The target was an archease domain-containing protein from a candidate-phylum bacterium, with this sequence: MGRYEFLEEVALADCAVDVEGNDLDDLFATAAAALADVMVDPATVPSTVERTIALTAPQLDLLLYDWLSELIYRKDRDREVFTRAEVRVSGAGPFELTARVHGGVLDPERTALRADAKAVTFHQFALTSTDGAWRARIVIDI

The starting design was a 63-residue helical minibinder: MDEYLIRILRRLRRYRNEETLLYRFRFYIRHYGGDPEFWRLVAEFFSPEEIEAILAFYERFEQ

The site of interest on the target combined helices and strands. The helical part offered hydrophobic and aromatic side chains (L62, Y65, Y73, F122), acids (D66, E70, D76), and S69, R77 and H123. The strands contributed L55, K118, A119, V120 and D141, and loops added P58 and R79. All the structures and binding outcomes that follow came from computation, and none was measured.

The first mutant carried H31L, which put a hydrophobic leucine in place of a histidine in the binder's second helix. The starting design could not be placed reliably on the target, so H31 had no known partners. The H31L form was predicted to perform worse than the start, and it was set aside. Its position was just as uncertain, leaving no contacts to explain the decline.

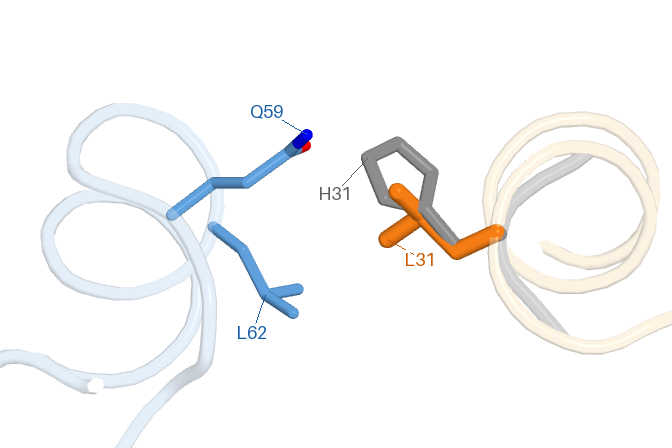
H31L near target Q59 and L62, with the earlier binder overlaid on the mutant's pose, the old side chain gray, the new one orange and target residues blue. Only one of the repeated predictions is pictured each time, with dashes for its possible hydrogen bonds; some don't hold up in repeat predictions, and the text doesn't count them.

The next mutant combined N17R in a loop, R30E and Y32E in the second helix, and F61L in the fourth. None of the old residues had an assignable contact. This variant was dropped, being predicted to bind less well than the start. It made the second helix more acidic, which might suit an acid-rich site poorly, but with no dependable pose the loss could not be traced to any one edit.

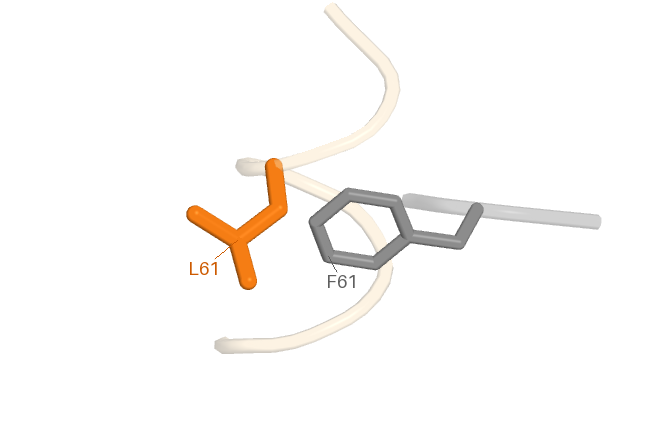
F61L, with the earlier binder overlaid on the mutant's pose and no target residue near enough to draw.

Y4M replaced a first-helix tyrosine, whose partners were likewise unknown, with a flexible methionine. Per the model, binding stayed about level, and the start remained the best design so far. M4 did lie against target Y73, D76 and R77, a hint that this patch could take a nonpolar side chain, although the contact brought no clear advantage.

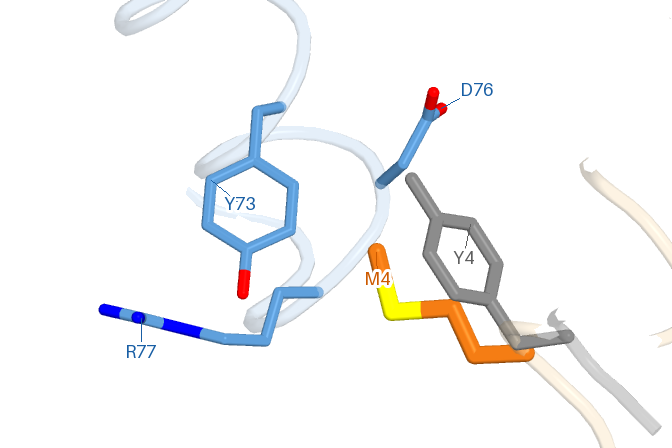
Y4M with target Y73, D76 and R77.

Y4N, Y23P, R26A and R30A came together, again at positions with no established contacts. Introducing them lowered the predicted affinity, and they were discarded. The mutant found no settled position on the target. It had lost large side chains and positive charge and gained a proline within a helix, and any of these could have mattered.

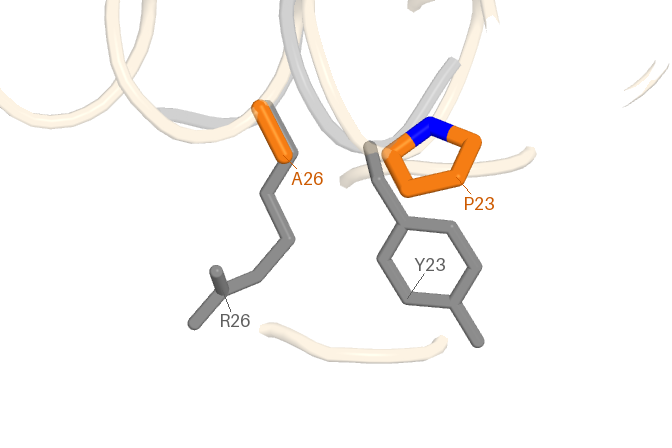
Y23P and R26A, with the earlier binder overlaid on the mutant's pose and no target residue within drawing range.

Another mutant joined N17Q, E19I, F27Q and F61Y, spread over a loop and the second and fourth helices. What the old residues touched was still unknown. The prediction was for reduced binding, so the start was retained. The placement remained too doubtful to offer a structural reason.

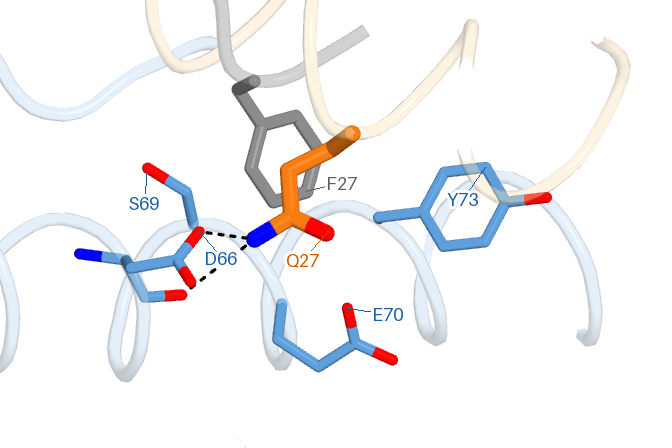
F27Q with target D66, S69, E70 and Y73.

I8Q in the first helix, T20E and F27P in the second, and E62N in the fourth were then tried, also without known contacts for the old residues. The predicted binding call was a large gain, and this became the best design so far, with all four edits carried forward.

The binder now had a defined position. Its E20 rested against target T121, F122 and H123 and hydrogen-bonded to the backbone of F122 and H123. Q8 grazed target D76, P27 lightly met target S69 and Y73, and N62 made no lasting contact. A carboxylate is a good acceptor for exposed backbone NH groups, so E20 may have helped fix the pose, and the compact proline may have let the helix sit closer. Neither edit was tested alone, so the credit belonged to the set.

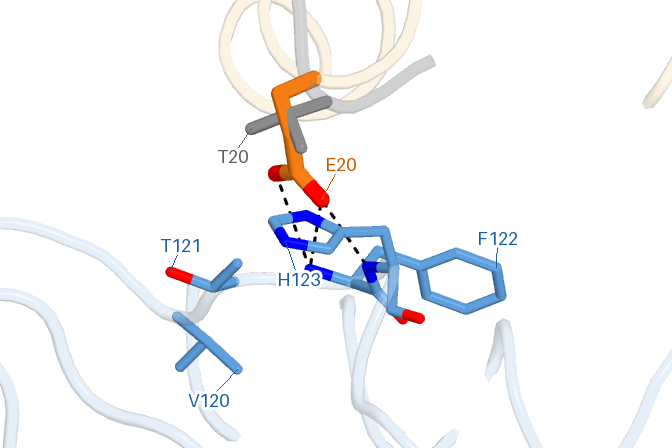
T20E with target V120, T121, F122 and H123.

R26H altered a second-helix arginine that lay against target L62 and formed a salt bridge with target D66. This form was predicted to perform worse than the best design so far, and R26 stayed. H26 only brushed D66. Histidine is shorter and mostly uncharged, so it probably could not replace arginine's reach or charge. Elsewhere, binder E19 gained contact with target F122, and binder Y32 a hydrogen bond to target R77. However, binder E20 left target H123, binder Y23 lost its backbone hydrogen bond to target Y65, and binder R24 lost its salt bridge to target D141.

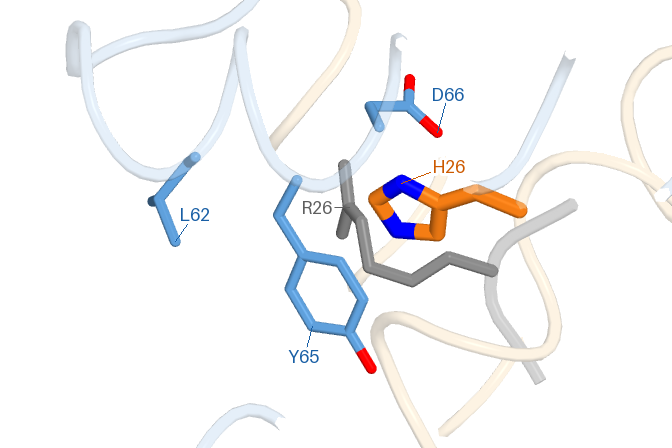
R26H with target L62, Y65 and D66.

Y23L changed a second-helix tyrosine that nestled against target L62, Y65 and F122, its backbone hydrogen-bonded to Y65. The variant was predicted to bind less well and was dropped. L23 kept the backbone bond, which needs no particular side chain, and still met Y65 and F122, but it no longer reached L62. Binder E20 also lost contact with target F122 and H123, including its hydrogen bond to the H123 backbone. In this background, the larger ring seemed to help hold that end of the helix in place.

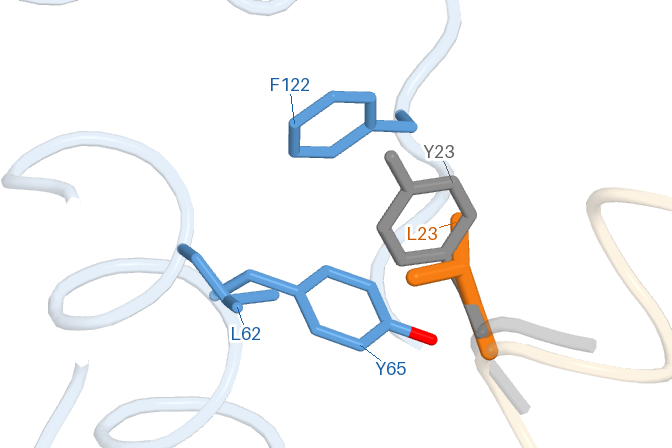
Y23L with target L62, Y65 and F122.

Y15F, R26A, R30M and F61S followed as a group. Binder Y15, in a loop, had skimmed target D141. R26 had its target partners L62 and D66, R30 lay along target L55 with salt bridges to D66 and E70, and F61 covered target P58 and L62. Per the model, binding fell steeply, and the group was rejected. The binder adopted a different pose, with M30 against target F122, A26 just reaching the same residue, S61 grazing target H123, and F15 making no stable contact. Removing the arginines that faced the target's acids was a plausible cause, though the other edits may have contributed.

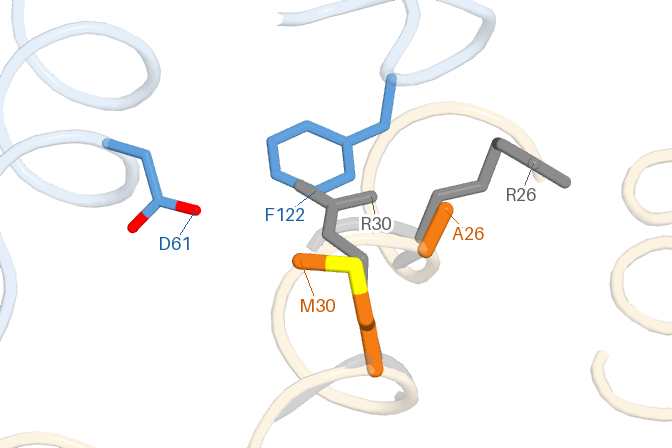
R30M and R26A with target D61 and F122, the earlier binder overlaid on the mutant's pose.

R30T changed only the arginine that spanned target L55, D66 and E70. Introducing it sharply lowered the predicted affinity, so R30 was kept. The binder could no longer be placed with any certainty. Threonine is short, neutral and less comfortable in a helix, and it offers neither a long stalk to lay against L55 nor a charge for the acids. This single edit suggested that R30 was an anchor of the interface.

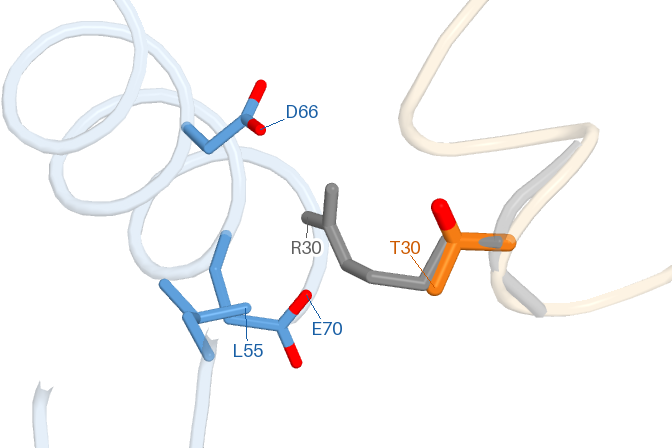
R30T with target L55, D66 and E70, the mutant overlaid on the earlier design's pose.

E20K reversed the charge of the binder residue that lay against target T121, F122 and H123 and hydrogen-bonded to the backbone there. The prediction was for much weaker binding, and E20 stayed. K20 formed a salt bridge with target D141, but the pose shifted, binder R24 lost its own bridge to D141, and binder Y23 came away from target L62. Lysine cannot accept hydrogen bonds from a backbone, and it may have competed with R24 for the same acid. A new salt bridge can cost more than it brings.

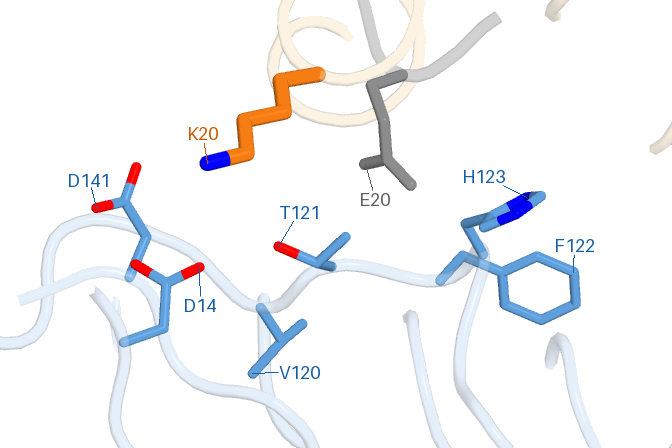
E20K with target D14, V120, T121, F122, H123 and D141.

Y4F removed the hydroxyl from the binder tyrosine that now sat against target Y73, D76 and R77. The predicted binding call was a gain, and the mutant became the best design so far. F4 touched the same residues, so the contacts alone did not explain the improvement. The hydroxyl had shown no hydrogen bond to the target, and losing it may have spared the cost of stripping water from an unpaired polar group.

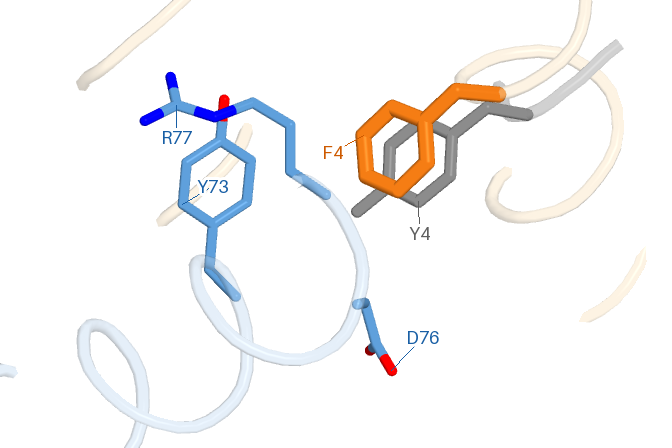
Y4F with target Y73, D76 and R77.

F61L, earlier part of a group, was now tried alone. In the current design, this fourth-helix phenylalanine leaned on target L62. The F61L form was predicted to perform better than the best design so far and took its place. L61 met the same target leucine, so again the contacts gave no clear reason. Leucine may have fitted that hydrophobic spot more easily, or better supported the binder's helix.

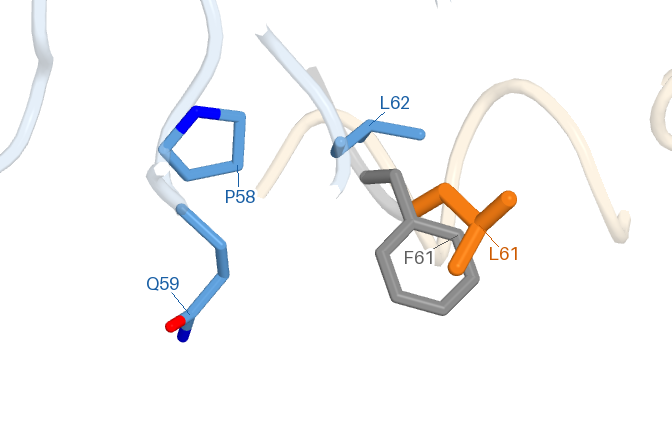
F61L with target P58, Q59 and L62.

F4L, R24K, R26N and H31G all altered residues in the interface. F4 covered target Y73, D76 and R77, while R24 met target A119 and paired with D141. R26 lay against target L62 and Y65 and paired with D66, and H31 rested on target E70 and Y73, hydrogen-bonding to E70. The variant was predicted to bind far less well and was dropped. No reliable pose survived. Several interactions had been put at risk together, and glycine tends to loosen a helix, so no single edit could be blamed.

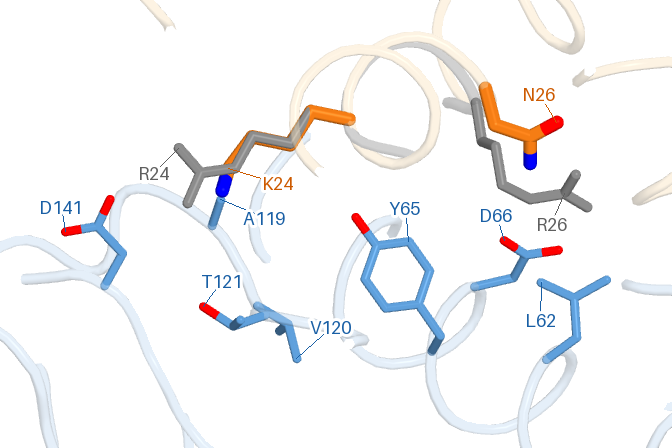
R24K and R26N with target L62, Y65, D66, A119, V120, T121 and D141, the mutant overlaid on the earlier design's pose.

Next came Q8H, Y23L, R24V and L61Y. On the target, Q8 had grazed D76, Y23 had met L62, Y65 and F122, R24 had engaged A119 and D141, and L61 had touched L62. Per the model, binding moved far downward, and none of the edits was adopted.

Some contacts grew: H8 settled against target D76, Y61 covered target P58 and L62, and binder Y15 hydrogen-bonded to target D141. But L23 missed target L62, and V24 only skimmed target Y65 and A119, with no salt bridge. Binder E20 lost its hydrogen bonds to the target backbone, and binder R26 left target Y65. Valine has no polar group to replace arginine's, so the second helix may have lost its hold with nothing in exchange.

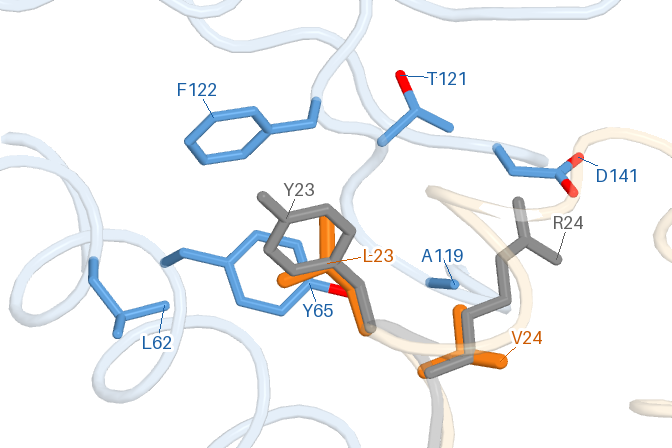
Y23L and R24V with target L62, Y65, A119, T121, F122 and D141.

F4L, Y15R, E20N and Y23L formed another mutant. F4 had covered the target's Y73 patch, Y15 had brushed target D141, E20 had gripped the target backbone at F122 and H123, and Y23 had sat among target L62, Y65 and F122. Introducing these edits greatly lowered the predicted affinity, and they were discarded.

L4 retained target D76 and R77 but lost Y73, R15 found no regular partner, and N20 merely grazed target Y65 and H123. L23 touched target Y65 and F122 without the backbone hydrogen bond to Y65, which binder R24 now made. Binder R26 left target Y65, and binder R30 lost its bridge to target D66. The damage was probably spread along the interface.

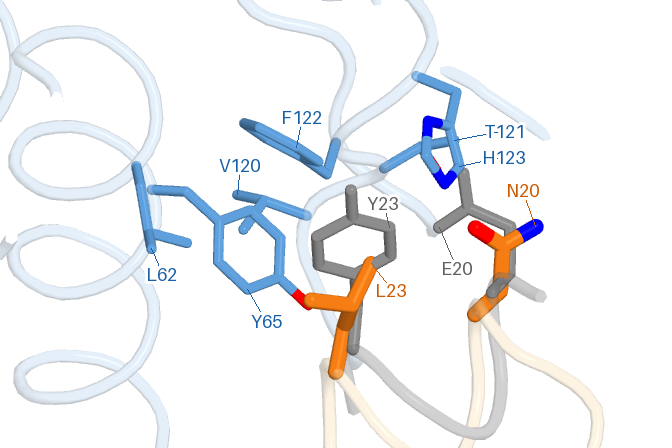
Y23L and E20N with target L62, Y65, V120, T121, F122 and H123.

F4K, Q8Y and R11N in the first helix were combined with N62Y in the fourth. F4 had lain against target Y73, D76 and R77, whereas Q8 and R11 only skimmed target D76, and N62 skimmed target P58 and L62. The prediction was for much weaker binding, and the best design so far stood. The mutant had no trustworthy placement. F4 had the firmest contacts of the group, and lysine would bring a positive charge near target R77, making F4K a reasonable but unproven suspect.

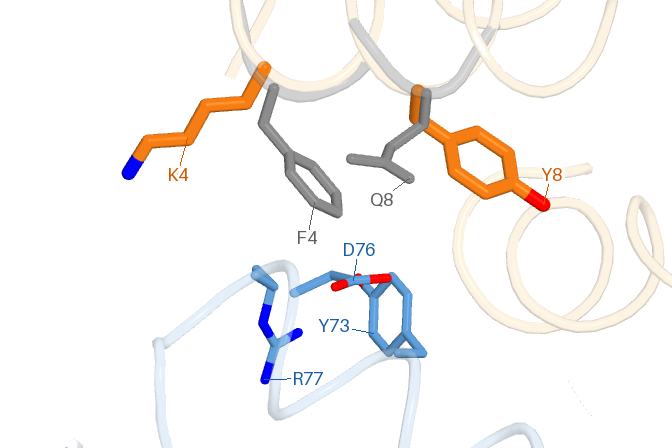
F4K and Q8Y with target Y73, D76 and R77, the mutant overlaid on the earlier design's pose.

L22A, Y23L and R24Q in the second helix came with P36E in the third. L22 and P36 had no persistent target partners. Y23 met target L62, Y65 and F122, and R24 met target A119 and paired with D141. The predicted binding call was a gain, and all four edits were carried forward.

L23 kept the backbone hydrogen bond to target Y65 and lay against Y65, F122 and now H123. Q24 gave up the salt bridge but hydrogen-bonded to target Y65 and the backbone of V120. Binder R26 fitted more closely against target D66, while binder E20 lost target T121 and its hydrogen bonds to the backbone. A22 and E36 stayed clear of the target.

Y23L had been unfavorable alone, so its value apparently depended on its company. Glutamine can both donate and accept hydrogen bonds, as valine cannot, and Q24 may have replaced the grip that E20 surrendered. Effects of A22 and E36 on the binder's fold could not be excluded.

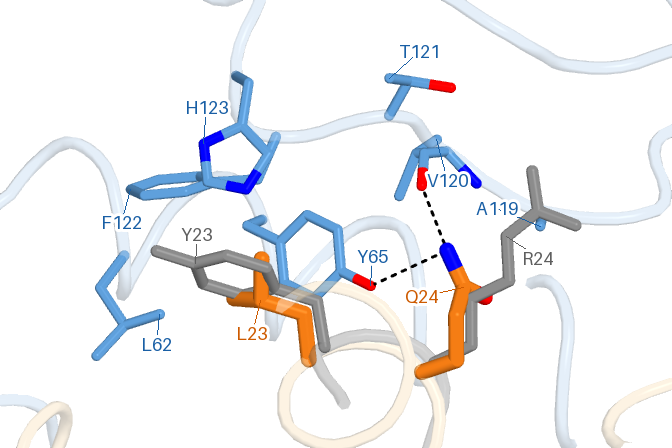
Y23L and R24Q with target L62, Y65, A119, V120, T121, F122 and H123.

That mutant was the best design overall, predicted to bind far better than the start and with a confidently modelled interface. It carried Y4F, I8Q, T20E, L22A, Y23L, R24Q, F27P, P36E, F61L and E62N: MDEFLIRQLRRLRRYRNEEELALQFRPYIRHYGGDEEFWRLVAEFFSPEEIEAILAFYERLNQ

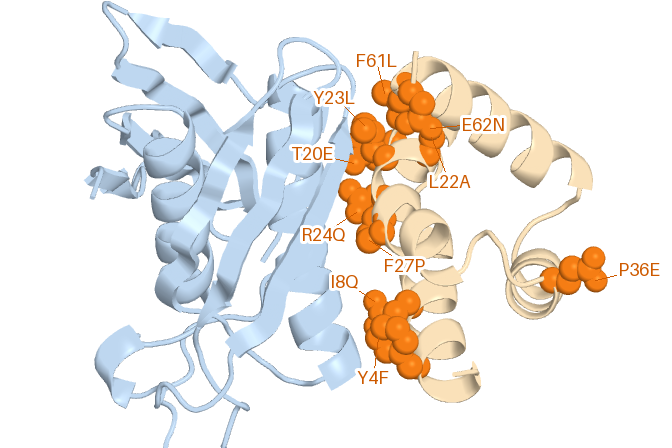
The whole final complex, with the target pale blue, the binder pale orange and the side chains that differ from the start as orange spheres.

The predictions favored a binder whose second helix carried most of the interface, with long, positive side chains facing the target's acids. Binder R26 paired with target D66 while lying against L62 and Y65, and binder R30 paired with target E70 while lying along L55. Shorter, neutral replacements were disfavored at both positions.

Around target Y65, F122 and H123, the predictions favored a hydrophobic residue at binder position 23 with a polar neighbor that could bond to the target backbone. Y23 with E20 served, and the set containing L23 with Q24 served better. Target Y73 was surrounded by binder F4, P27, Y28, H31 and Y32, with H31 hydrogen-bonded to target E70 and Y32 to Y73 itself. Phenylalanine was preferred to tyrosine at binder position 4, and leucine to phenylalanine at 61. At the edge, binder Q8 met target D76 and binder R11 hydrogen-bonded to the backbone of target K118, while binder R7 sat near target R79, a possible repulsion that went untested.

The predictions argued against removing the arginines at binder positions 26 and 30, putting lysine at 20, or shrinking Y23 with no compensating change.